# Reading a nanobody interface on an acyl carrier protein

A greasy patch is easy to cover but hard to cover well. The site here has an exposed tryptophan and several smaller nonpolar side chains, but acids crowd its edges and an arginine sits on one flank. A binder must therefore bury oily surface while placing the right charge opposite each charged neighbor, all within a few residues of one another.

The target is an acyl carrier protein from Protofrankia, a member of the family that ferries growing acyl chains between enzymes. The binder is a nanobody, a single antibody domain that makes contact mainly through three loops, CDR1, CDR2 and CDR3. All structures and binding outcomes described here were computed; none was measured in a laboratory.

Target sequence: QPTNPVRPAPAEPAEQRPDAERAADVRAEIQRHTGDERRRVIAKHLVETVRELLGLRARRVSTSATFAELGLDSLRALELRERIQQLFEVSIPVASIWEHPTIAELSAYLDELL

Starting nanobody sequence: QVQLQESGGGLVQPGGSLRLSCSASGSISNIFIVGWYRQALGKQRELVANIVLGRKIYYIDSVKGRFTISRDNAKNMVYLQMNSLKPEDTAVYFCNALLLDPGDENKVYEYWGQGTQVTVSS

Predicted starting complex, target first:
Amino acid sequence: QPTNPVRPAPAEPAEQRPDAERAADVRAEIQRHTGDERRRVIAKHLVETVRELLGLRARRVSTSATFAELGLDSLRALELRERIQQLFEVSIPVASIWEHPTIAELSAYLDELL
Amino acid sequence: QVQLQESGGGLVQPGGSLRLSCSASGSISNIFIVGWYRQALGKQRELVANIVLGRKIYYIDSVKGRFTISRDNAKNMVYLQMNSLKPEDTAVYFCNALLLDPGDENKVYEYWGQGTQVTVSS
Repeated sequence: QPTNPVRPAPAEPAEQRPDAERAADVRAEIQRHTGDERRRVIAKHLVETVRELLGLRARRVSTSATFAELGLDSLRALELRERIQQLFEVSIPVASIWEHPTIAELSAYLDELL
Repeated sequence: QVQLQESGGGLVQPGGSLRLSCSASGSISNIFIVGWYRQALGKQRELVANIVLGRKIYYIDSVKGRFTISRDNAKNMVYLQMNSLKPEDTAVYFCNALLLDPGDENKVYEYWGQGTQVTVSS
């Protein structure tokens, strides 16, 4: 039976906690911040997601590098989009990942949508 | 249904220049990104440059100022002008295109050319 623990940095697989609870936790964290701080929280979650997709656990992830420079191929970019939609509970066009192809740019875009 | 064909590769000395061309044929009306990737021997394929929505252009840092991507929509051609070439630019270069399904923007079709070899050696 899933529970409601808040899990900060290292995450168990998504199926051990309902996706709605993870999304609610992220939404609450984002709502505790405003301005530039809010965008940084969004970026933190994007960094974590990109690390998970690429297996870059201890490696530094530049928020100004493009997803392609970070090693995301097109399939992984589509997976990134799906994870963003689930985590932030938004619907974004598939092209958004390529239109805002860095964590910094995508965070700004998401901040406007939220 | 889309075919991409690269040309313009070859052997060049460091500091030299090459211009790669990619022709696109078939059902190409919904291309939203075109670009160039490269794969050096023993490495993963990496982005070089792309054009998003026909206007936004991105380059990886290692080629900025040296390479220029451009598109000729009338001819369905994409170009990569490569100047000041270095040995680390040696790779097979691939043209890539992503198309959106006209009725479902959640569907993307990806196409690759066969690649053209660029070799930079003294």

Residues are numbered straight along each chain, not by an antibody scheme. Both chains have a residue 98 and a residue 105, so the owner is always stated.

On the target, W98 lies at the middle of the story, with A95, V94 and L78 as nonpolar company. E69, E99 and E105 supply negative charge, R81 supplies positive charge, and S74, T66, P93 and P101 fill in the margins. In the starting model, the nanobody's F32, I33, V52 and L98 all lay against the target's W98. Its K56 paired with the target's E105, its N106 hydrogen-bonded to R81, and its E110 hydrogen-bonded to S74. Two framework residues also took part: L47 against A68, and I60 against E69.

## CDR1 and CDR3 around W98 and V94

The first mutant combined three swaps: I to L at position 28, I to V at position 33, and E to D at position 105. It was predicted to bind better than the start, and became the working design. Position 28, in CDR1, had no lasting contact with the target before or after. Position 33, also in CDR1, rested against the target's W98 in both versions, with valine slightly smaller than isoleucine. In CDR3, E105 had made only marginal contact with P93 and V94; D105 made equally slight contact with R81 and V94. An acid near R81 is a sensible match of charge, and that may have helped, but the three swaps came together and none can be credited alone.

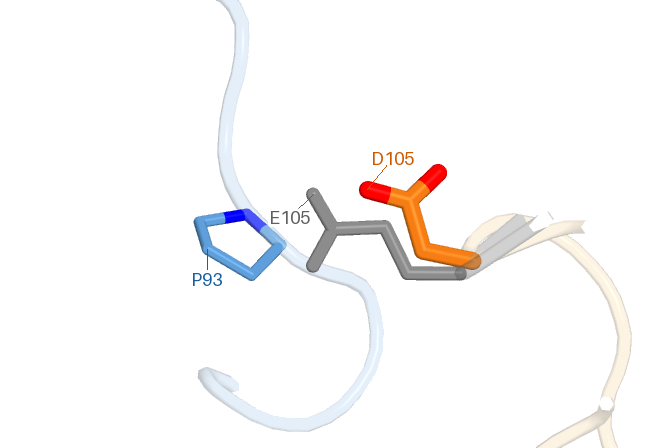
E to D at position 105, with the old side chain in gray, the new one in orange and the target's P93 in blue. Each close-up shows one of several predicted models, with close polar atoms joined by dashes; the text goes by what most predictions agree on, which may be fewer bonds.

The next mutant paired V to I at position 52 with D to Y at position 105. By the score it was far inferior to the working design, which stayed as it was. V52, in CDR2, had been in contact with the target's W98, while D105 only grazed R81 and V94. The mutant's predicted placement was too uncertain for its new contacts to be read. Tyrosine carries no negative charge to offer R81, which may be part of the loss, though the pair does not show which swap mattered more.

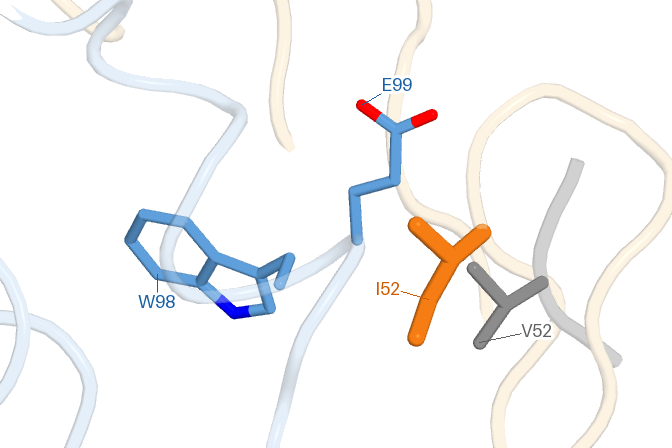
V to I at position 52, shown with the target's W98 and E99.

Another pair followed: L to Q at position 53 and V to P at position 108. This mutant was predicted to bind much worse, and the working design was kept. L53, in CDR2, had lain against the target's E99, and V108, in CDR3, against L78 and V94. No dependable arrangement emerged for either replacement. Glutamine is polar but uncharged, so it gives up leucine's nonpolar surface without bringing a positive charge to E99. That is a plausible cost, but the proline swap came with it, and the two effects cannot be separated.

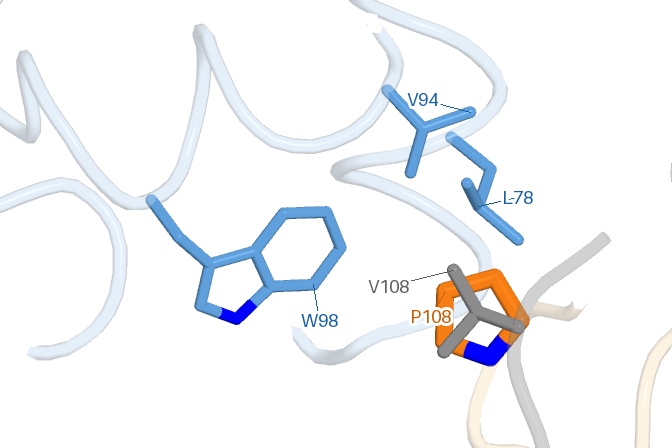
V to P at position 108, shown with the target's L78, V94 and W98.

## CDR2 and CDR1 beside the acids

Two CDR2 swaps came next, L to R at position 53 and Y to H at position 58. The mutant was superior by the score and became the new working design. R53 kept the contact with the target's E99 and added a salt bridge to it. Position 58 changed partners: Y58 had leaned on P101, whereas H58 rested against T66 and hydrogen-bonded to E69. Elsewhere, the nanobody's F32 gained contact with E99, L100 with A95, and D105 with P93, while V52 lost its contact with W98. Placing a positive charge opposite E99 probably helped, although the histidine swap may deserve some or all of the credit.

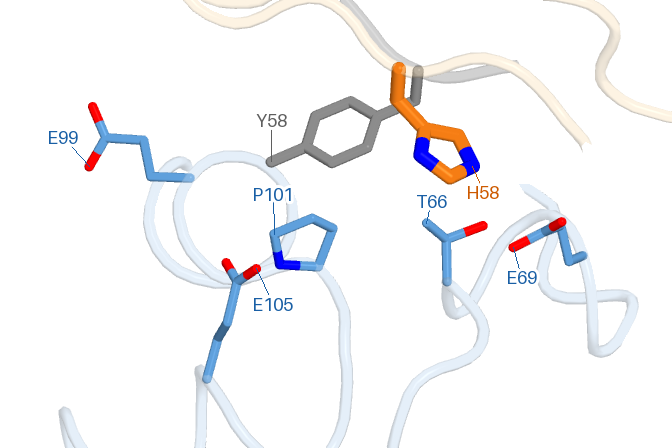
Y to H at position 58, shown with the target's T66, E69, E99, P101 and E105.

At position 32, in CDR1, a single swap replaced F with K. The mutant was far inferior by the score, so the working design did not change. F32 had spread across the target's A95, W98 and E99, and the model offered no reliable position for its replacement. The lesson is a useful one, because lysine might look attractive so close to E99. The likely problem is that it gives up an aromatic, nonpolar surface where W98 and A95 need covering.

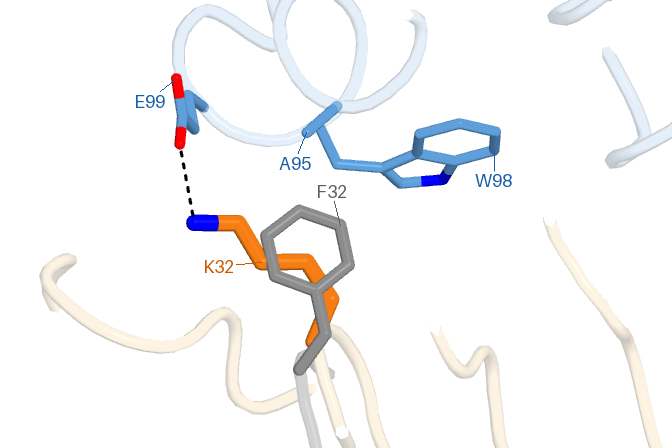
F to K at position 32, shown with the target's A95, W98 and E99.

## CDR3 from R81 to S74

N to R at position 106 was the next swap, in CDR3. This mutant was predicted to bind worse, and the working design was retained. N106 had hydrogen-bonded to the target's R81; R106 merely lay against it. Two positively charged side chains side by side would be expected to repel, which fits the loss.

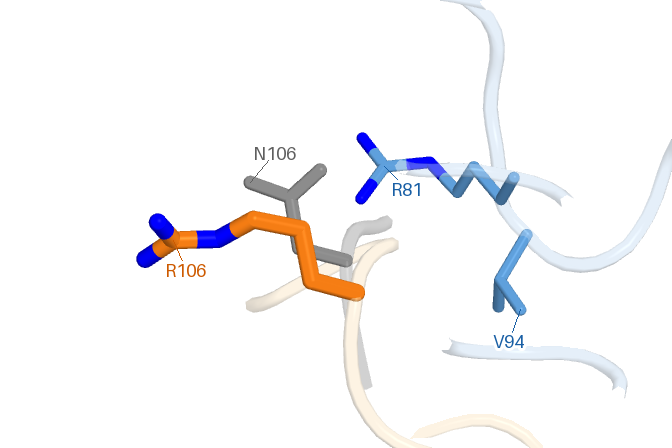
N to R at position 106, shown with the target's R81 and V94.

Position 98 of the nanobody, also in CDR3, then went from L to I. The score placed this mutant above the working design, and it took over that role. Both side chains touched the target's W98, and they are equal in size and similarly nonpolar, so the direct contact does not explain the gain. The surroundings did shift. V52 regained contact with W98, K56 came to rest against P101, and the backbone of D105 formed a hydrogen bond to R81 in place of one to the backbone of V94. The different branching of isoleucine may have suited this arrangement better, but that is only a guess.

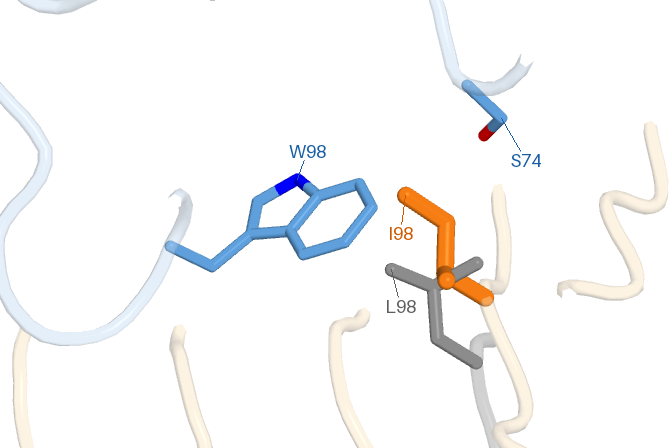
L to I at position 98 of the nanobody, shown with the target's S74 and W98.

The following mutant joined L to F at position 100 with E to K at position 110, both in CDR3. It was predicted to bind much worse than the working design, which remained in place. L100 had covered the target's A95, and E110 had both touched S74 and hydrogen-bonded to it. The predicted complex was too unsure to show what replaced those contacts. Phenylalanine is bulkier than leucine, and lysine reverses the charge of glutamate; either change could have been disruptive, and nothing here tells them apart.

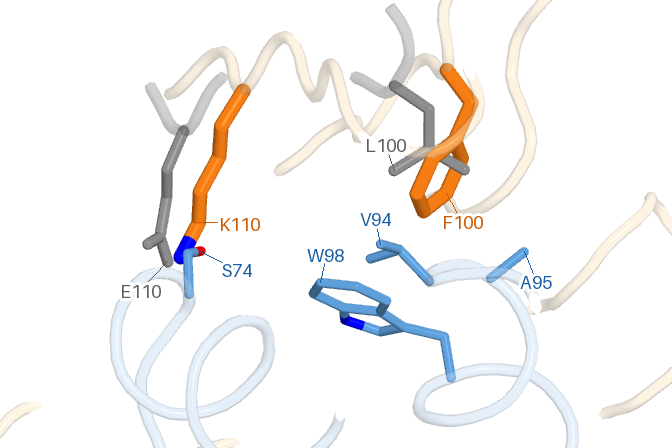
L to F at position 100 and E to K at position 110, shown with the target's S74, V94, A95 and W98.

D to W at position 105 was then tried alone. By the score, the mutant was far inferior, and the working design stood. By this stage D105 was well embedded: it formed a salt bridge with the target's R81, its side chain hydrogen-bonded to the backbone of V94, its own backbone hydrogen-bonded to R81, and it touched P93 and V94. Tryptophan is large and uncharged, so it could not have kept the salt bridge. Its own contacts could not be modelled with any certainty, but the single swap shows that this position matters to the prediction.

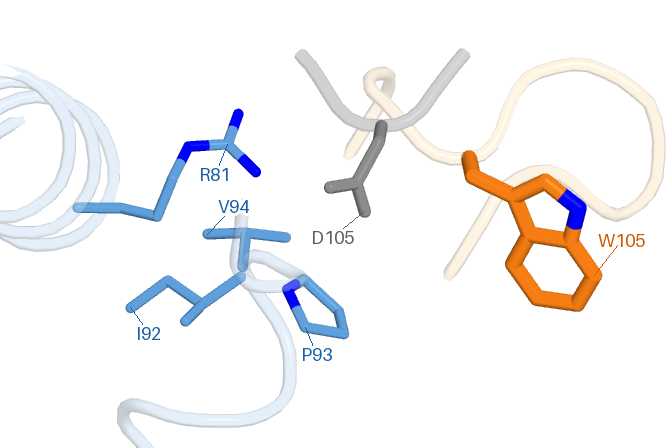
D to W at position 105, laid onto the earlier design's pose, with the target's R81, I92, P93 and V94.

The same position changed again in a pair, D to N at 105 with E to S at 110. The mutant was predicted to bind much worse, leaving the working design untouched. This time the contacts were readable. N105 still touched the target's P93 and gained a backbone-to-backbone hydrogen bond with V94, but both links to R81 were gone. S110 only skimmed S74, without the hydrogen bond E110 had made, and K56 lost its contact with P101. Asparagine is nearly the same size as aspartate, so the missing charge is the likelier fault at 105, although the serine swap may have contributed.

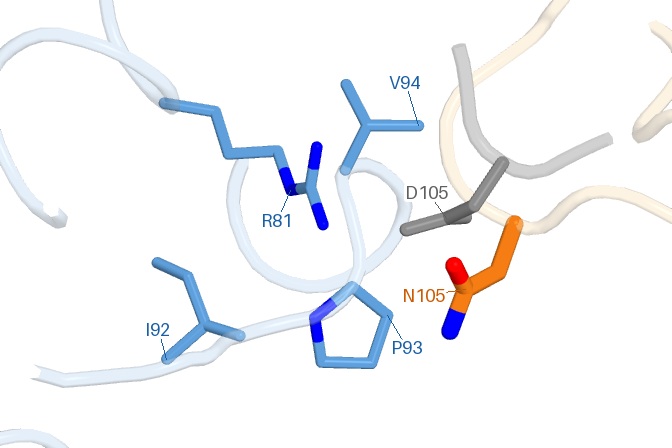
D to N at position 105, shown with the target's R81, I92, P93 and V94.

## CDR2 facing E99, P101 and E105

In CDR2, K to R at position 56 was tested by itself. The mutant was level with the working design by the score, and was not carried forward. R56 kept the salt bridge with the target's E105 and the contact with P101, but lost the hydrogen bond K56 had made to the backbone of E99. Keeping the positive charge probably preserved most of what this position contributes.

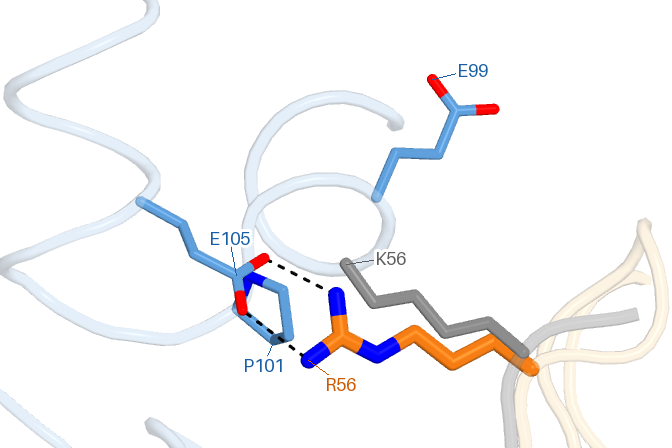
K to R at position 56, shown with the target's E99, P101 and E105.

Next came N to L at position 50 together with K to Y at position 56. This mutant was far inferior by the score, and the working design was kept. Position 50 made the same faint contact with the target's A68 either way. Y56, by contrast, held no stable contact, so the salt bridge with E105 was lost. R53 gained contact with E99, while D105 lost its backbone hydrogen bond to R81 and both its contact and its side-chain hydrogen bond with V94. Tyrosine has no positive charge for E105, a reasonable explanation, though the leucine swap cannot be ruled out as a contributor.

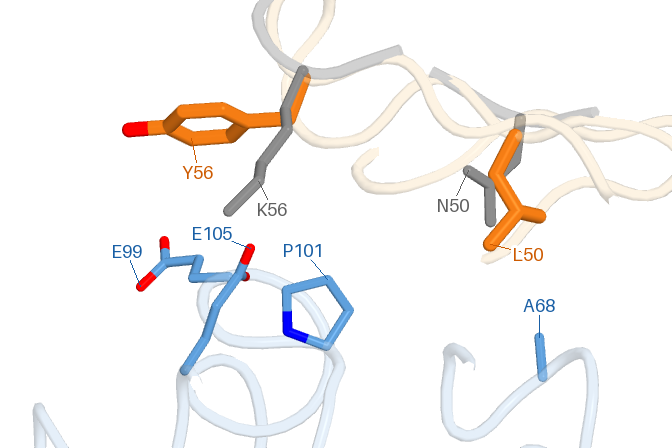
N to L at position 50 and K to Y at position 56, shown with the target's A68, E99, P101 and E105.

H to K at position 58 followed as a single swap. It was predicted to make binding much worse, and the working design held. H58 had touched the target's T66 and E69 and hydrogen-bonded to E69. K58 kept T66, moved to P101 and formed a salt bridge with E105. On paper that looks like a gain, but the link to E69 disappeared, K56 lost P101, and D105 lost its salt bridge and backbone hydrogen bond to R81, gaining only a backbone-to-backbone bond with V94. Since K56 already answered E105, a second positive charge there may have added little to offset those losses.

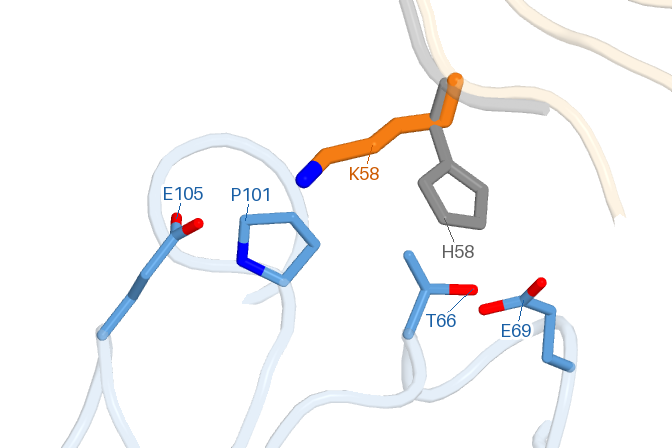
H to K at position 58, shown with the target's T66, E69, P101 and E105.

## The nonpolar core around W98

V to I at position 33 was tried next, in CDR1. The mutant was inferior by the score, and the working design was retained. Both side chains touched the target's W98, so the listed contacts do not account for the drop. Isoleucine is slightly larger, and crowding is one possibility.

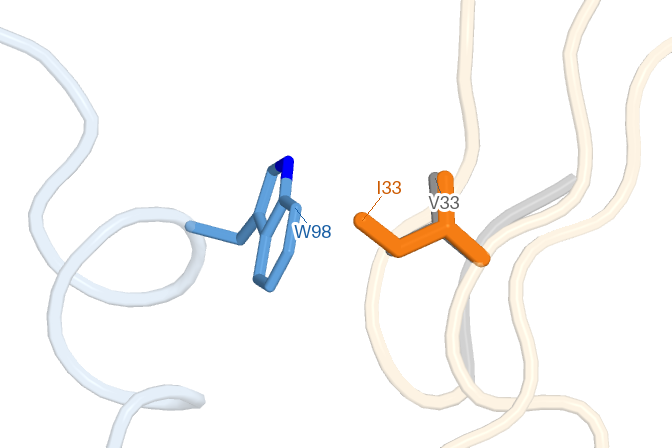
V to I at position 33, shown with the target's W98.

Then V to Y at position 52 was combined with D to M at position 105. The prediction was for much worse binding, and the working design stayed. V52 had rested against the target's W98, and D105 had held R81, P93 and V94. The new side chains could not be placed reliably. Methionine is uncharged and cannot replace the salt bridge to R81, which may account for much of the loss; what the larger tyrosine did remains unresolved.

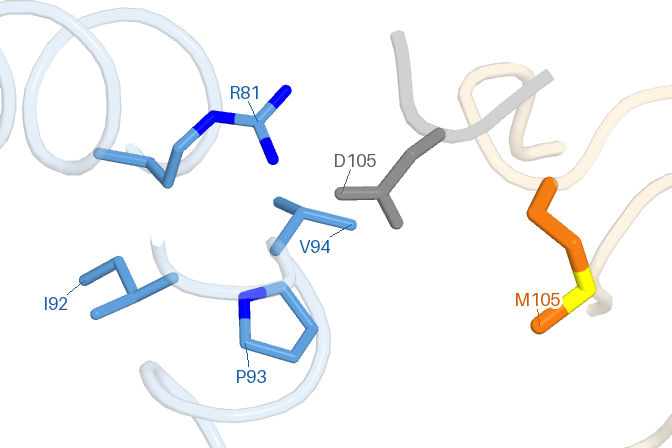
D to M at position 105, laid onto the earlier design's pose, with the target's R81, I92, P93 and V94.

V to D at position 108, in CDR3, was another single swap. It was far inferior by the score and was not adopted. V108 had been nestled among the target's S74, L78, V94 and W98, and no trustworthy set of contacts was found for D108. A charged side chain is a poor match for such largely nonpolar surroundings, which probably explains the result.

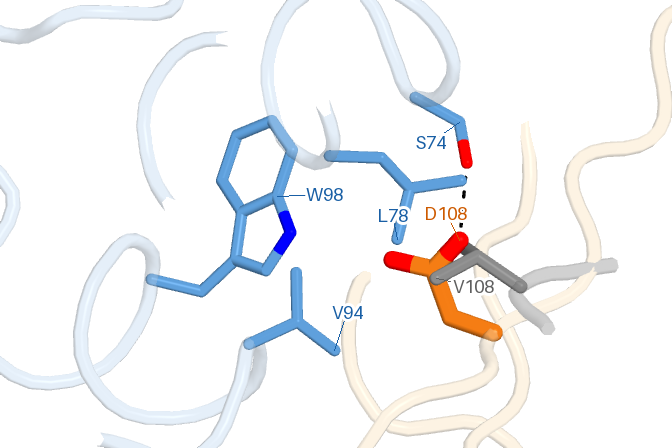
V to D at position 108, shown with the target's S74, L78, V94 and W98.

## The finished interface

The best design overall was therefore the one carrying L28, V33, R53, H58, I98 and D105. It was predicted to bind far better than the start.

Final nanobody sequence: QVQLQESGGGLVQPGGSLRLSCSASGSLSNIFVVGWYRQALGKQRELVANIVRGRKIHYIDSVKGRFTISRDNAKNMVYLQMNSLKPEDTAVYFCNAILLDPGDDNKVYEYWGQGTQVTVSS

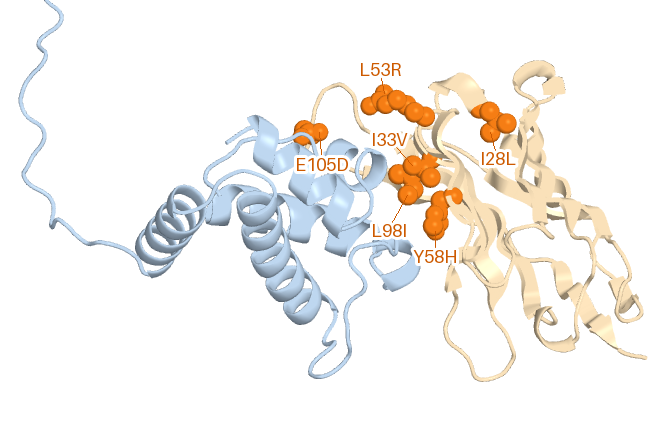
The whole final complex, with the target in pale blue, the binder in pale orange and the side chains that differ from the start as orange spheres.

## What this target wants from a binder

The predictions favor a nonpolar center with carefully matched charges around it. Against the target's W98 and its neighbors, the nanobody did best with F32, V33, I98 and V108. Lysine at 32 and aspartate at 108 each cost a great deal alone, while the smaller effects at 33 and 98 suggest that even closely related nonpolar side chains are not interchangeable. V52 and L100 belong to the same surface, but their replacements were only tested alongside other swaps, so their individual importance is less certain.

Around that center, charge should follow the target. D105 suits R81: tryptophan there was much worse by itself, and every other uncharged replacement appeared in a mutant that also fell far behind. N106 is favored over arginine beside the same R81. Position 56 calls for a positive charge facing the target's E105, with lysine and arginine about equal. R53 opposite E99 looks favorable, though it arrived together with H58. At 58, histidine reaching E69 is preferred to lysine reaching E105, a reminder that a new salt bridge does not guarantee a better prediction.

E110 appears worth keeping for its link to S74, but both of its replacements came with other changes. L47 and I60 also touch the target, and were never varied. What the predictions advise against is charge within the nonpolar core, uncharged side chains facing R81, and trading an established contact for a new one without checking what else moves.